# Redesigning a nanobody against PRTRC system protein C

The target is PRTRC system protein C from Chloroflexota, a small protein that may be shown here as only one domain. The binder is a nanobody, a single antibody domain that reaches its target mainly through three loops, CDR1 to CDR3. Residues in both chains are numbered sequentially from the first one shown.

Target: MTDQTPNRVFKIGSVRIVEDASLAGKTPQEVQKLLAPLYPQIENATIREHTDEASGVTEITYHAAPGRKG

Starting nanobody: QVQLQESGGGLVAAGGSLRLSCAASGNLSNAIYVGWYRQAPGKERELVASIFAGGDTDYADSVKGRFTISRDNAKNTVYLAMASLKPEDTAVYYCAALYVEPLPYDPGYYESQQYWGQGTQVTVSS

Folding the sequences together gives this model.
Amino acid sequence: MTDQTPNRVFKIGSVRIVEDASLAGKTPQEVQKLLAPLYPQIENATIREHTDEASGVTEITYHAAPGRKG
Amino acid sequence: QVQLQESGGGLVAAGGSLRLSCAASGNLSNAIYVGWYRQAPGKERELVASIFAGGDTDYADSVKGRFTISRDNAKNTVYLAMASLKPEDTAVYYCAALYVEPLPYDPGYYESQQYWGQGTQVTVSS
Repeated sequence: MTDQTPNRVFKIGSVRIVEDASLAGKTPQEVQKLLAPLYPQIENATIREHTDEASGVTEITYHAAPGRKG
Repeated sequence: QVQLQESGGGLVAAGGSLRLSCAASGNLSNAIYVGWYRQAPGKERELVASIFAGGDTDYADSVKGRFTISRDNAKNTVYLAMASLKPEDTAVYYCAALYVEPLPYDPGYYESQQYWGQGTQVTVSS
């Protein structure tokens, strides 16, 4: 099977960040660590991944978690 | 479009010190990270040091304890202080910064974008 994978989109609330080559191949957890200093709400976010069948675009959603750090 | 300008390279004797500077035209407080990379002839470019938006730093094992990355947001500049230099540190050093930038016609949409400087030569003589 020959695949051409479109750039992923990282979603934080209403913000959508289209990845560039520098993020390609990084896991959603790795990208989470990179983005957390600019988007602190995702520091401990849960991650949902969904790939649209028609477009092949994968959307990585970071669901902000309540602050649970004591 | 962000431009990055390195300076401070040169010829230095082994055991010596240099301080590299990377001046950015884009606001560094909006960068996900700024990194220093180096590339010796015939070798792949390697990450040497990174400073992240939250202030955390990371270093390649080969430079830990000898190199220090720092950021001055008022001057919009990142520095690499290099001490105890060795001949194997000889390379072209590049600054790179990863930004999140808004897409102009898509509200709520952004794109990550990495920018590179043109490089500065560091030569460490024995």

In the starting model, CDR3 does much of the work. It runs beside a target strand, Val15 to Val18, where the binder's Gly108, Tyr110 and Ser112 form backbone-to-backbone hydrogen bonds. Tyr110 also covers the target's Val15 and Ile17, Val100 touches Ile17, and Tyr109 lies against Arg16. Near the end of the loop, the side chain of Ser112 hydrogen-bonds to Asp20, and the backbone of Gln114 does so too. CDR1 and CDR2 cover a greasy helical patch: Ile32 meets Leu34 and Leu35, Phe52 meets Leu34, and Ala53 meets Pro37 and Leu38.

Everything here is computed, not measured: the structures are models, and each outcome reflects how favorably a structure prediction model rates that variant's interface. Each mutant is compared with the working design, the best one so far.

1. What if CDR2 takes isoleucine in place of Ala53 while CDR3 takes leucine in place of Ser112? Computed binding goes down sharply, and the working design stays as it is. Ala53 sat against the target's Pro37 and Leu38, and Ser112 hydrogen-bonded to Val18 and Asp20. The mutant's placement is too uncertain to read new contacts. Isoleucine may simply be too bulky for alanine's spot, though the two swaps can't be separated.

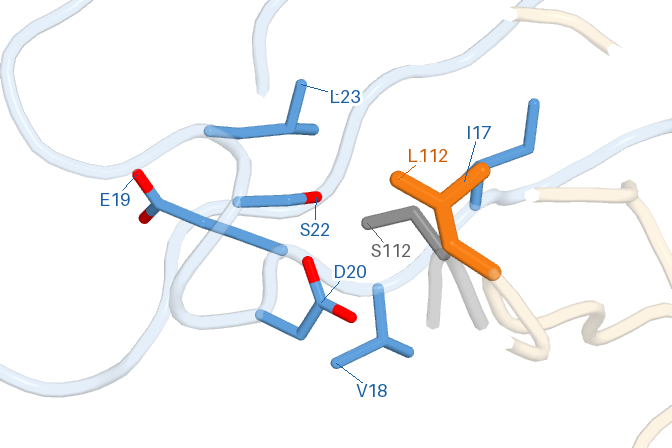
Leucine in place of Ser112, with the old side chain in gray, the new one in orange and the target's Val18, Asp20 and Leu23 among the residues in blue. Throughout, dashed lines are the polar contacts of just the one model drawn; some don't hold up in repeat predictions, and the text doesn't count them.

2. Can CDR3 accept arginine in place of Glu111 together with proline in place of Ser112? This mutant is predicted to bind more tightly, so Arg111 and Pro112 both join the working design. The hydrogen bonds of Ser112 disappear, as does the one from Gln114's backbone to Asp20. In exchange, Pro112 rests against the target's Ile17, Asp20 and Leu23. Residue 111 only grazes the target before and after. Proline's rigidity may help hold the loop in place, but the pair was tested together.

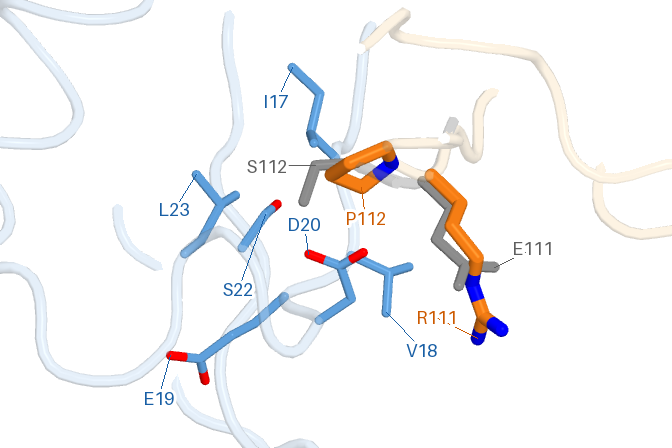
Proline in place of Ser112 and arginine in place of Glu111, near the target's Ile17, Asp20 and Leu23.

3. What follows from isoleucine in place of Asn30 in CDR1, proline in place of Leu98 at the start of CDR3, and serine back in place of Pro112? The mutant is predicted to bind far more weakly, and nothing is carried forward. In the working design, Asn30 brushes the target's Leu38, Leu98 covers Ser22, and Pro112 touches Ile17, Asp20 and Leu23. The model no longer places the binder reliably. Giving up the rigid proline at 112 may contribute, but three swaps share this result.

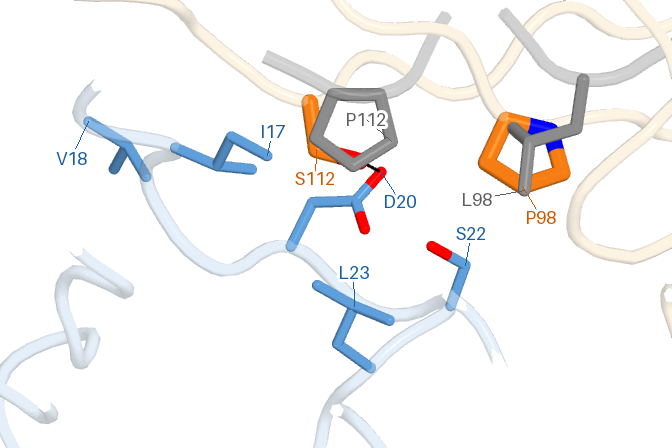
Serine in place of Pro112 and proline in place of Leu98, near the target's Asp20, Ser22 and Leu23.

4. How does the interface take glycine in place of Asn30, proline in place of Leu103 and lysine in place of Tyr110? Computed binding drops a long way, and the working design is unchanged. The nanobody shifts on the target: Lys110 still meets Val15 but not Ile17, and its backbone now pairs with Ser14 and Arg16 rather than Arg16 and Val18. Ile32 slides from Leu34 and Leu35 to Ile17 and Leu38. Lysine has no aromatic ring to cover the greasy strand, which may matter here, though the other swaps could also play a part.

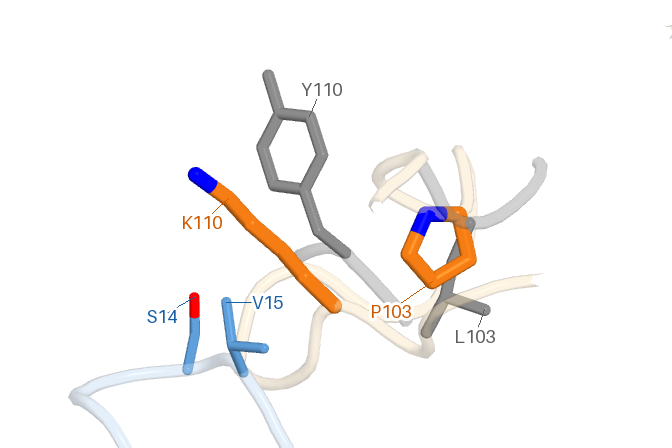
Lysine in place of Tyr110 and proline in place of Leu103, with the old binder laid onto the new pose beside the target's Ser14 and Val15.

5. Could phenylalanine in place of Ile32 and isoleucine in place of Tyr110 keep both greasy contacts alive? The model predicts much weaker binding, so both original residues stay. Ile32 had been against the target's Leu34 and Leu35, and Tyr110 against Val15 and Ile17. No dependable placement emerges for the mutant. Isoleucine is greasy but lacks tyrosine's broad ring, a possible reason that can't be told apart from the effect of Phe32.

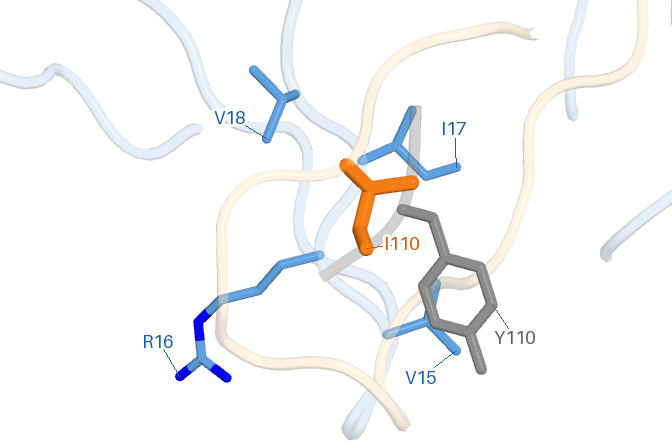
Isoleucine in place of Tyr110, with the variant laid onto the earlier design's pose near the target's Val15, Arg16 and Ile17.

6. What if serine replaces Gly108 and leucine replaces Tyr109, side by side in CDR3? Predicted binding is far weaker, and the working design stands. Yet the contacts look healthy: Ser108 keeps the backbone hydrogen bond to the target's Arg16, and Leu109 still touches Arg16 while adding Val18. The contacts don't explain so large a fall. Losing the aromatic ring beside Arg16 is one possibility.

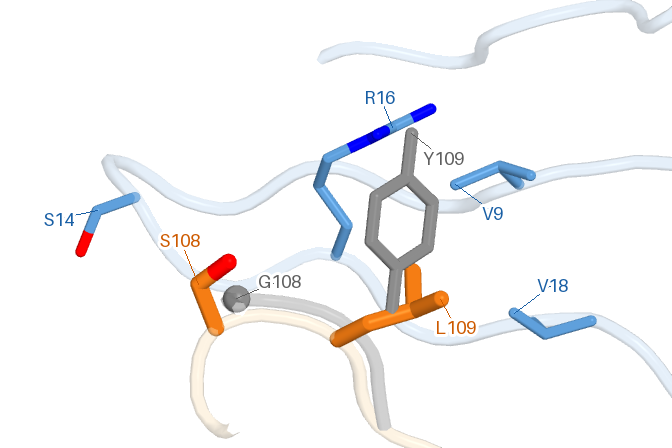
Serine in place of Gly108 and leucine in place of Tyr109, near the target's Arg16 and Val18.

7. Does the nanobody tolerate glutamate in place of Gly54, tyrosine in place of Leu103 and serine in place of Gly108? Computed binding goes down by a large margin, and none of the three is kept. Gly54 had only skimmed the target's Pro37 and Leu103 only skimmed Val18, while Gly108 held its backbone bond to Arg16. The mutant's pose is too unsure to compare. Two of the swaps add side chains where glycine had none, which may strain the loops.

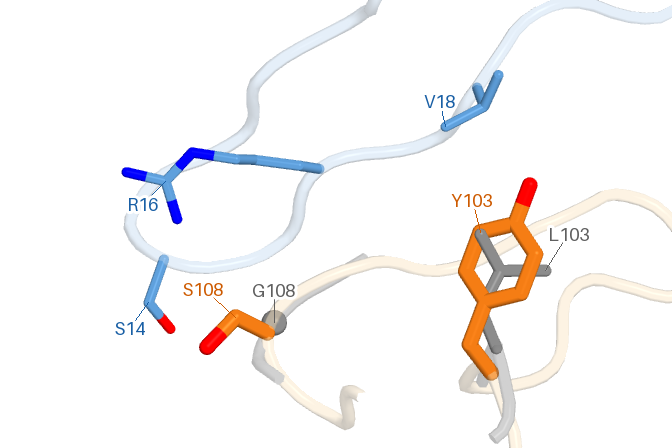
Serine in place of Gly108 and tyrosine in place of Leu103, near the target's Arg16 and Val18.

8. What do tyrosine in place of Leu98, arginine in place of Tyr110 and isoleucine in place of Pro112 do together? The mutant is predicted to bind more weakly, and the working design is retained. Arg110 preserves every listed contact of Tyr110, including the backbone pairing with the target's Arg16 and Val18. Tyr98, however, loses Ser22, and Ile112 keeps Asp20 and Leu23 but not Ile17. A positive charge at 110 so near Arg16 may be unwelcome, though no single swap can be blamed.

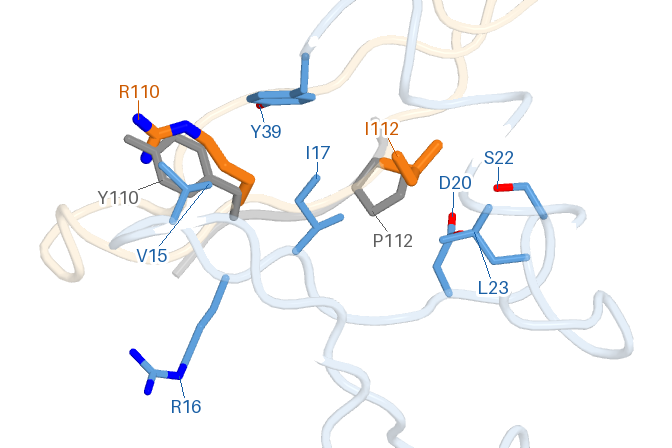
Arginine in place of Tyr110 and isoleucine in place of Pro112, near the target's Arg16, Ile17, Asp20 and Leu23.

9. What changes when CDR1 carries isoleucine in place of Leu28 and arginine in place of Asn30? Computed binding goes up, and Ile28 and Arg30 enter the working design together. Residue 28 has no lasting contact with the target in either version, and residue 30 brushes Leu38 in both. The contacts therefore don't account for the gain, and the pair must share it.

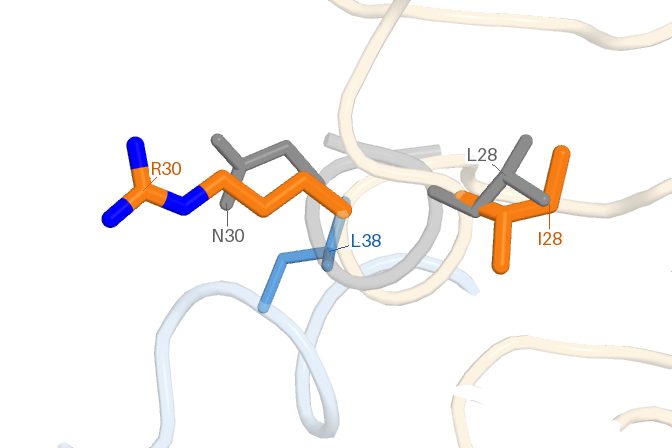
Arginine in place of Asn30 and isoleucine in place of Leu28, near the target's Leu38.

10. Is the hydroxyl of Tyr109 needed, and can Pro112 shrink? With phenylalanine in place of Tyr109 and alanine in place of Pro112, binding is predicted to be far weaker, and the working design holds. Phe109 still lies against the target's Arg16. Ala112 regains a backbone hydrogen bond with Val18 and keeps Leu23, but loses Ile17 and Asp20. Alanine's smaller surface may be part of the cost, but the paired swap leaves the hydroxyl question open.

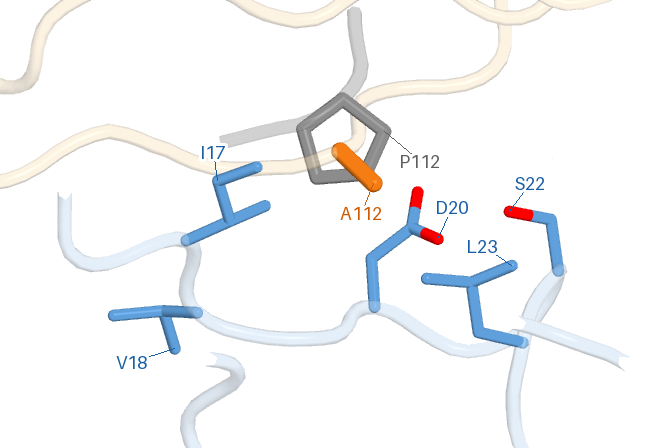
Alanine in place of Pro112, near the target's Ile17, Val18, Asp20 and Leu23.

11. Would more aromatic surface help, with tryptophan in place of Ser29 and phenylalanine in place of Gly108? The prediction is a steep loss of binding, and both swaps are dropped. Trp29 grazes the target's Leu38 just as Ser29 did. Phe108 keeps the backbone bond to Arg16 and gains Ser14, while Tyr109 gains Val18. More contact brings no benefit here, perhaps because a large side chain strains a loop built around glycine.

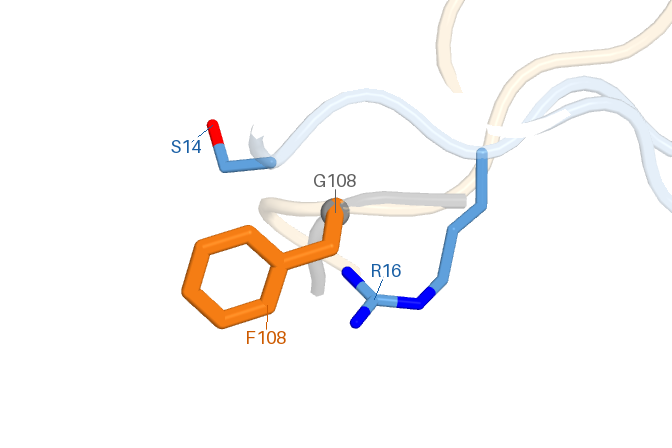
Phenylalanine in place of Gly108, near the target's Ser14 and Arg16.

12. How do charges fare, with aspartate in place of Ala53, arginine in place of Gly54 and glutamate in place of Gly108? This mutant is predicted to bind much more weakly, leaving the working design untouched. Ala53 had rested on the target's Pro37 and Leu38, Gly54 had skimmed Pro37, and Gly108 had bonded to Arg16 through its backbone. None of this can be traced in the mutant, whose pose is unreliable. A charged aspartate suits a greasy patch poorly, which may be one of several causes.

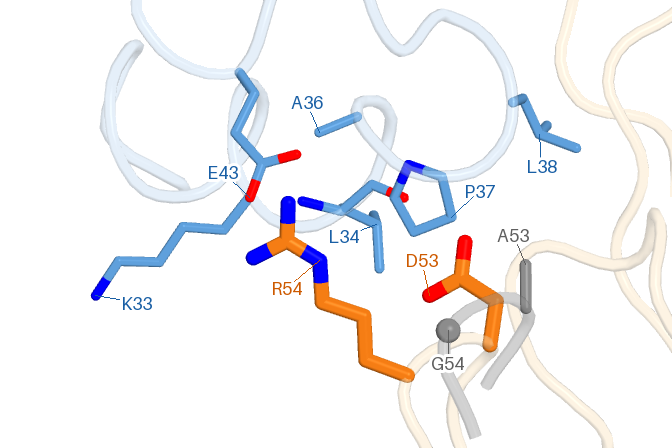
Aspartate in place of Ala53 and arginine in place of Gly54, near the target's Pro37 and Leu38.

13. Can CDR3 take isoleucine in place of Val100, just one carbon larger, along with histidine in place of Pro112? Computed binding falls heavily, and Val100 and Pro112 remain. Val100 had touched the target's Ile17, and Pro112 had met Ile17, Asp20 and Leu23. The model offers no trustworthy arrangement for the mutant. Histidine is more polar than proline and may sit less well by Ile17 and Leu23, but the role of Ile100 is unresolved.

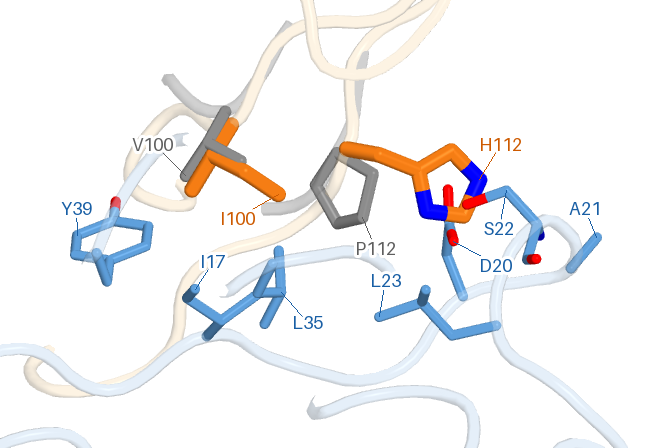
Histidine in place of Pro112 and isoleucine in place of Val100, with the variant laid onto the earlier design's pose near the target's Ile17, Asp20 and Leu23.

14. What if tryptophan replaces Ile32 while glutamine replaces Tyr109? The mutant is predicted to bind far more weakly, and the working design persists. Trp32 reaches widely, touching the target's Ile12, Ile17, Leu35, Leu38 and Tyr39, and the shifted pose adds a salt bridge between the binder's Asp58 and the target's Lys26. But Gln109 loses Arg16, and Gly108 and Tyr110 lose their backbone bonds to that same residue. Tryptophan may be too large for isoleucine's place, though Gln109 could also be at fault.

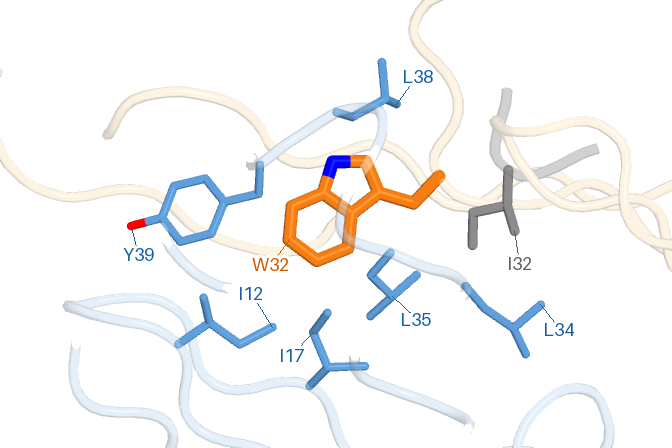
Tryptophan in place of Ile32, near the target's Ile17, Leu35 and Leu38.

15. Do valine in place of Tyr109 and leucine in place of Pro112 make a better greasy pair? Predicted binding is much weaker, so neither is adopted. Val109 only skims the target's Arg16 and Val18, and Leu112 keeps Ile17 and Leu23 but loses Asp20. Elsewhere, Ile32 gains Leu38 and Tyr33 gains Leu34, while Leu98 loses Ser22. Valine is probably too small to replace tyrosine's reach to Arg16, but the two swaps are not separated.

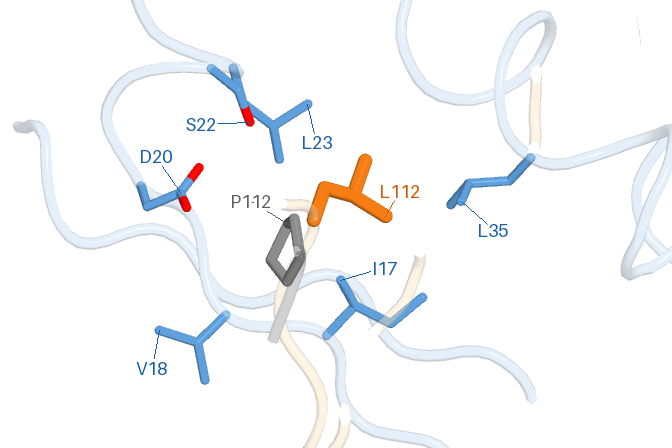
Leucine in place of Pro112, near the target's Ile17, Asp20 and Leu23.

16. What do valine in place of Glu101, isoleucine in place of Leu103 and glutamine in place of Asp106 do to CDR3? The mutant is predicted to bind more tightly, and all three swaps are carried forward. Residues 101 and 106 make no lasting contact with the target before or after. Residue 103 does change: Leu103 only brushed Val18, whereas Ile103 settles against it. That greasy contact may contribute, though the other two swaps can't be ruled out.

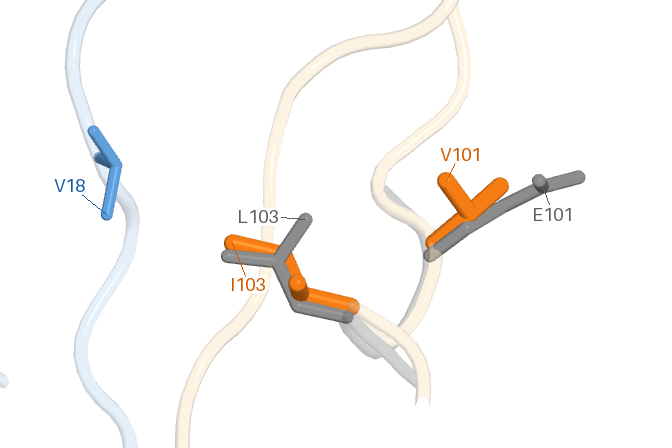
Isoleucine in place of Leu103 and valine in place of Glu101, near the target's Val18.

This last mutant is the best design overall, and its binding is predicted to be far tighter than that of the starting nanobody. It carries Ile28, Arg30, Val101, Ile103, Gln106, Arg111 and Pro112.

Final nanobody: QVQLQESGGGLVAAGGSLRLSCAASGNISRAIYVGWYRQAPGKERELVASIFAGGDTDYADSVKGRFTISRDNAKNTVYLAMASLKPEDTAVYYCAALYVVPIPYQPGYYRPQQYWGQGTQVTVSS

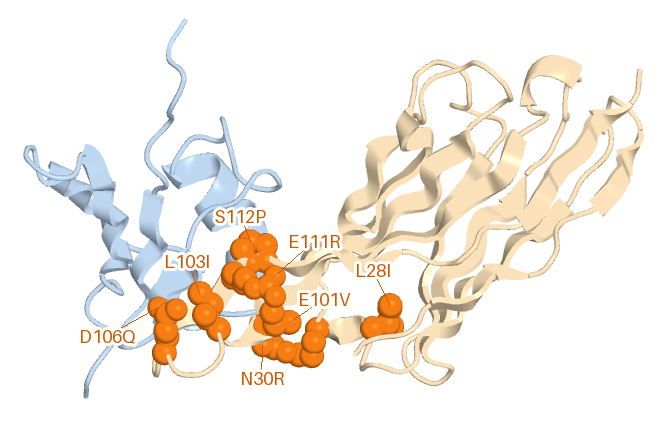
The whole final complex, with the target in pale blue, the binder in pale orange and the side chains that differ from the start shown as orange spheres.

What does this target want from a binder? The predictions favor a CDR3 that pairs with the Val15 to Val18 strand through its backbone and covers it with mostly greasy side chains. Tyrosine is the best choice seen at 110, where lysine, isoleucine and arginine all appeared in weaker mutants. Tyrosine also holds at 109, beside the target's Arg16. Glycine is favored at 108: serine, phenylalanine and glutamate all came with large losses, even where the backbone bond survived. At 103, isoleucine against Val18 looks promising, while Val100 and Leu98 are best left alone.

Proline is favored at 112, beside Asp20 and Leu23; serine, alanine, histidine, leucine and isoleucine all did worse in its place. On the helical patch, the predictions favor a mid-sized greasy residue at 32, isoleucine rather than phenylalanine or tryptophan, and a small one at 53, alanine rather than isoleucine or aspartate. Arginine at 30 is worth keeping, and it rests against Leu38 in the final model.

What to avoid is bulk or charge at the tight spots, and judging a swap by its contacts alone. These lessons keep some doubt, because every mutant combined several swaps, and only experiments can show whether any of these designs binds.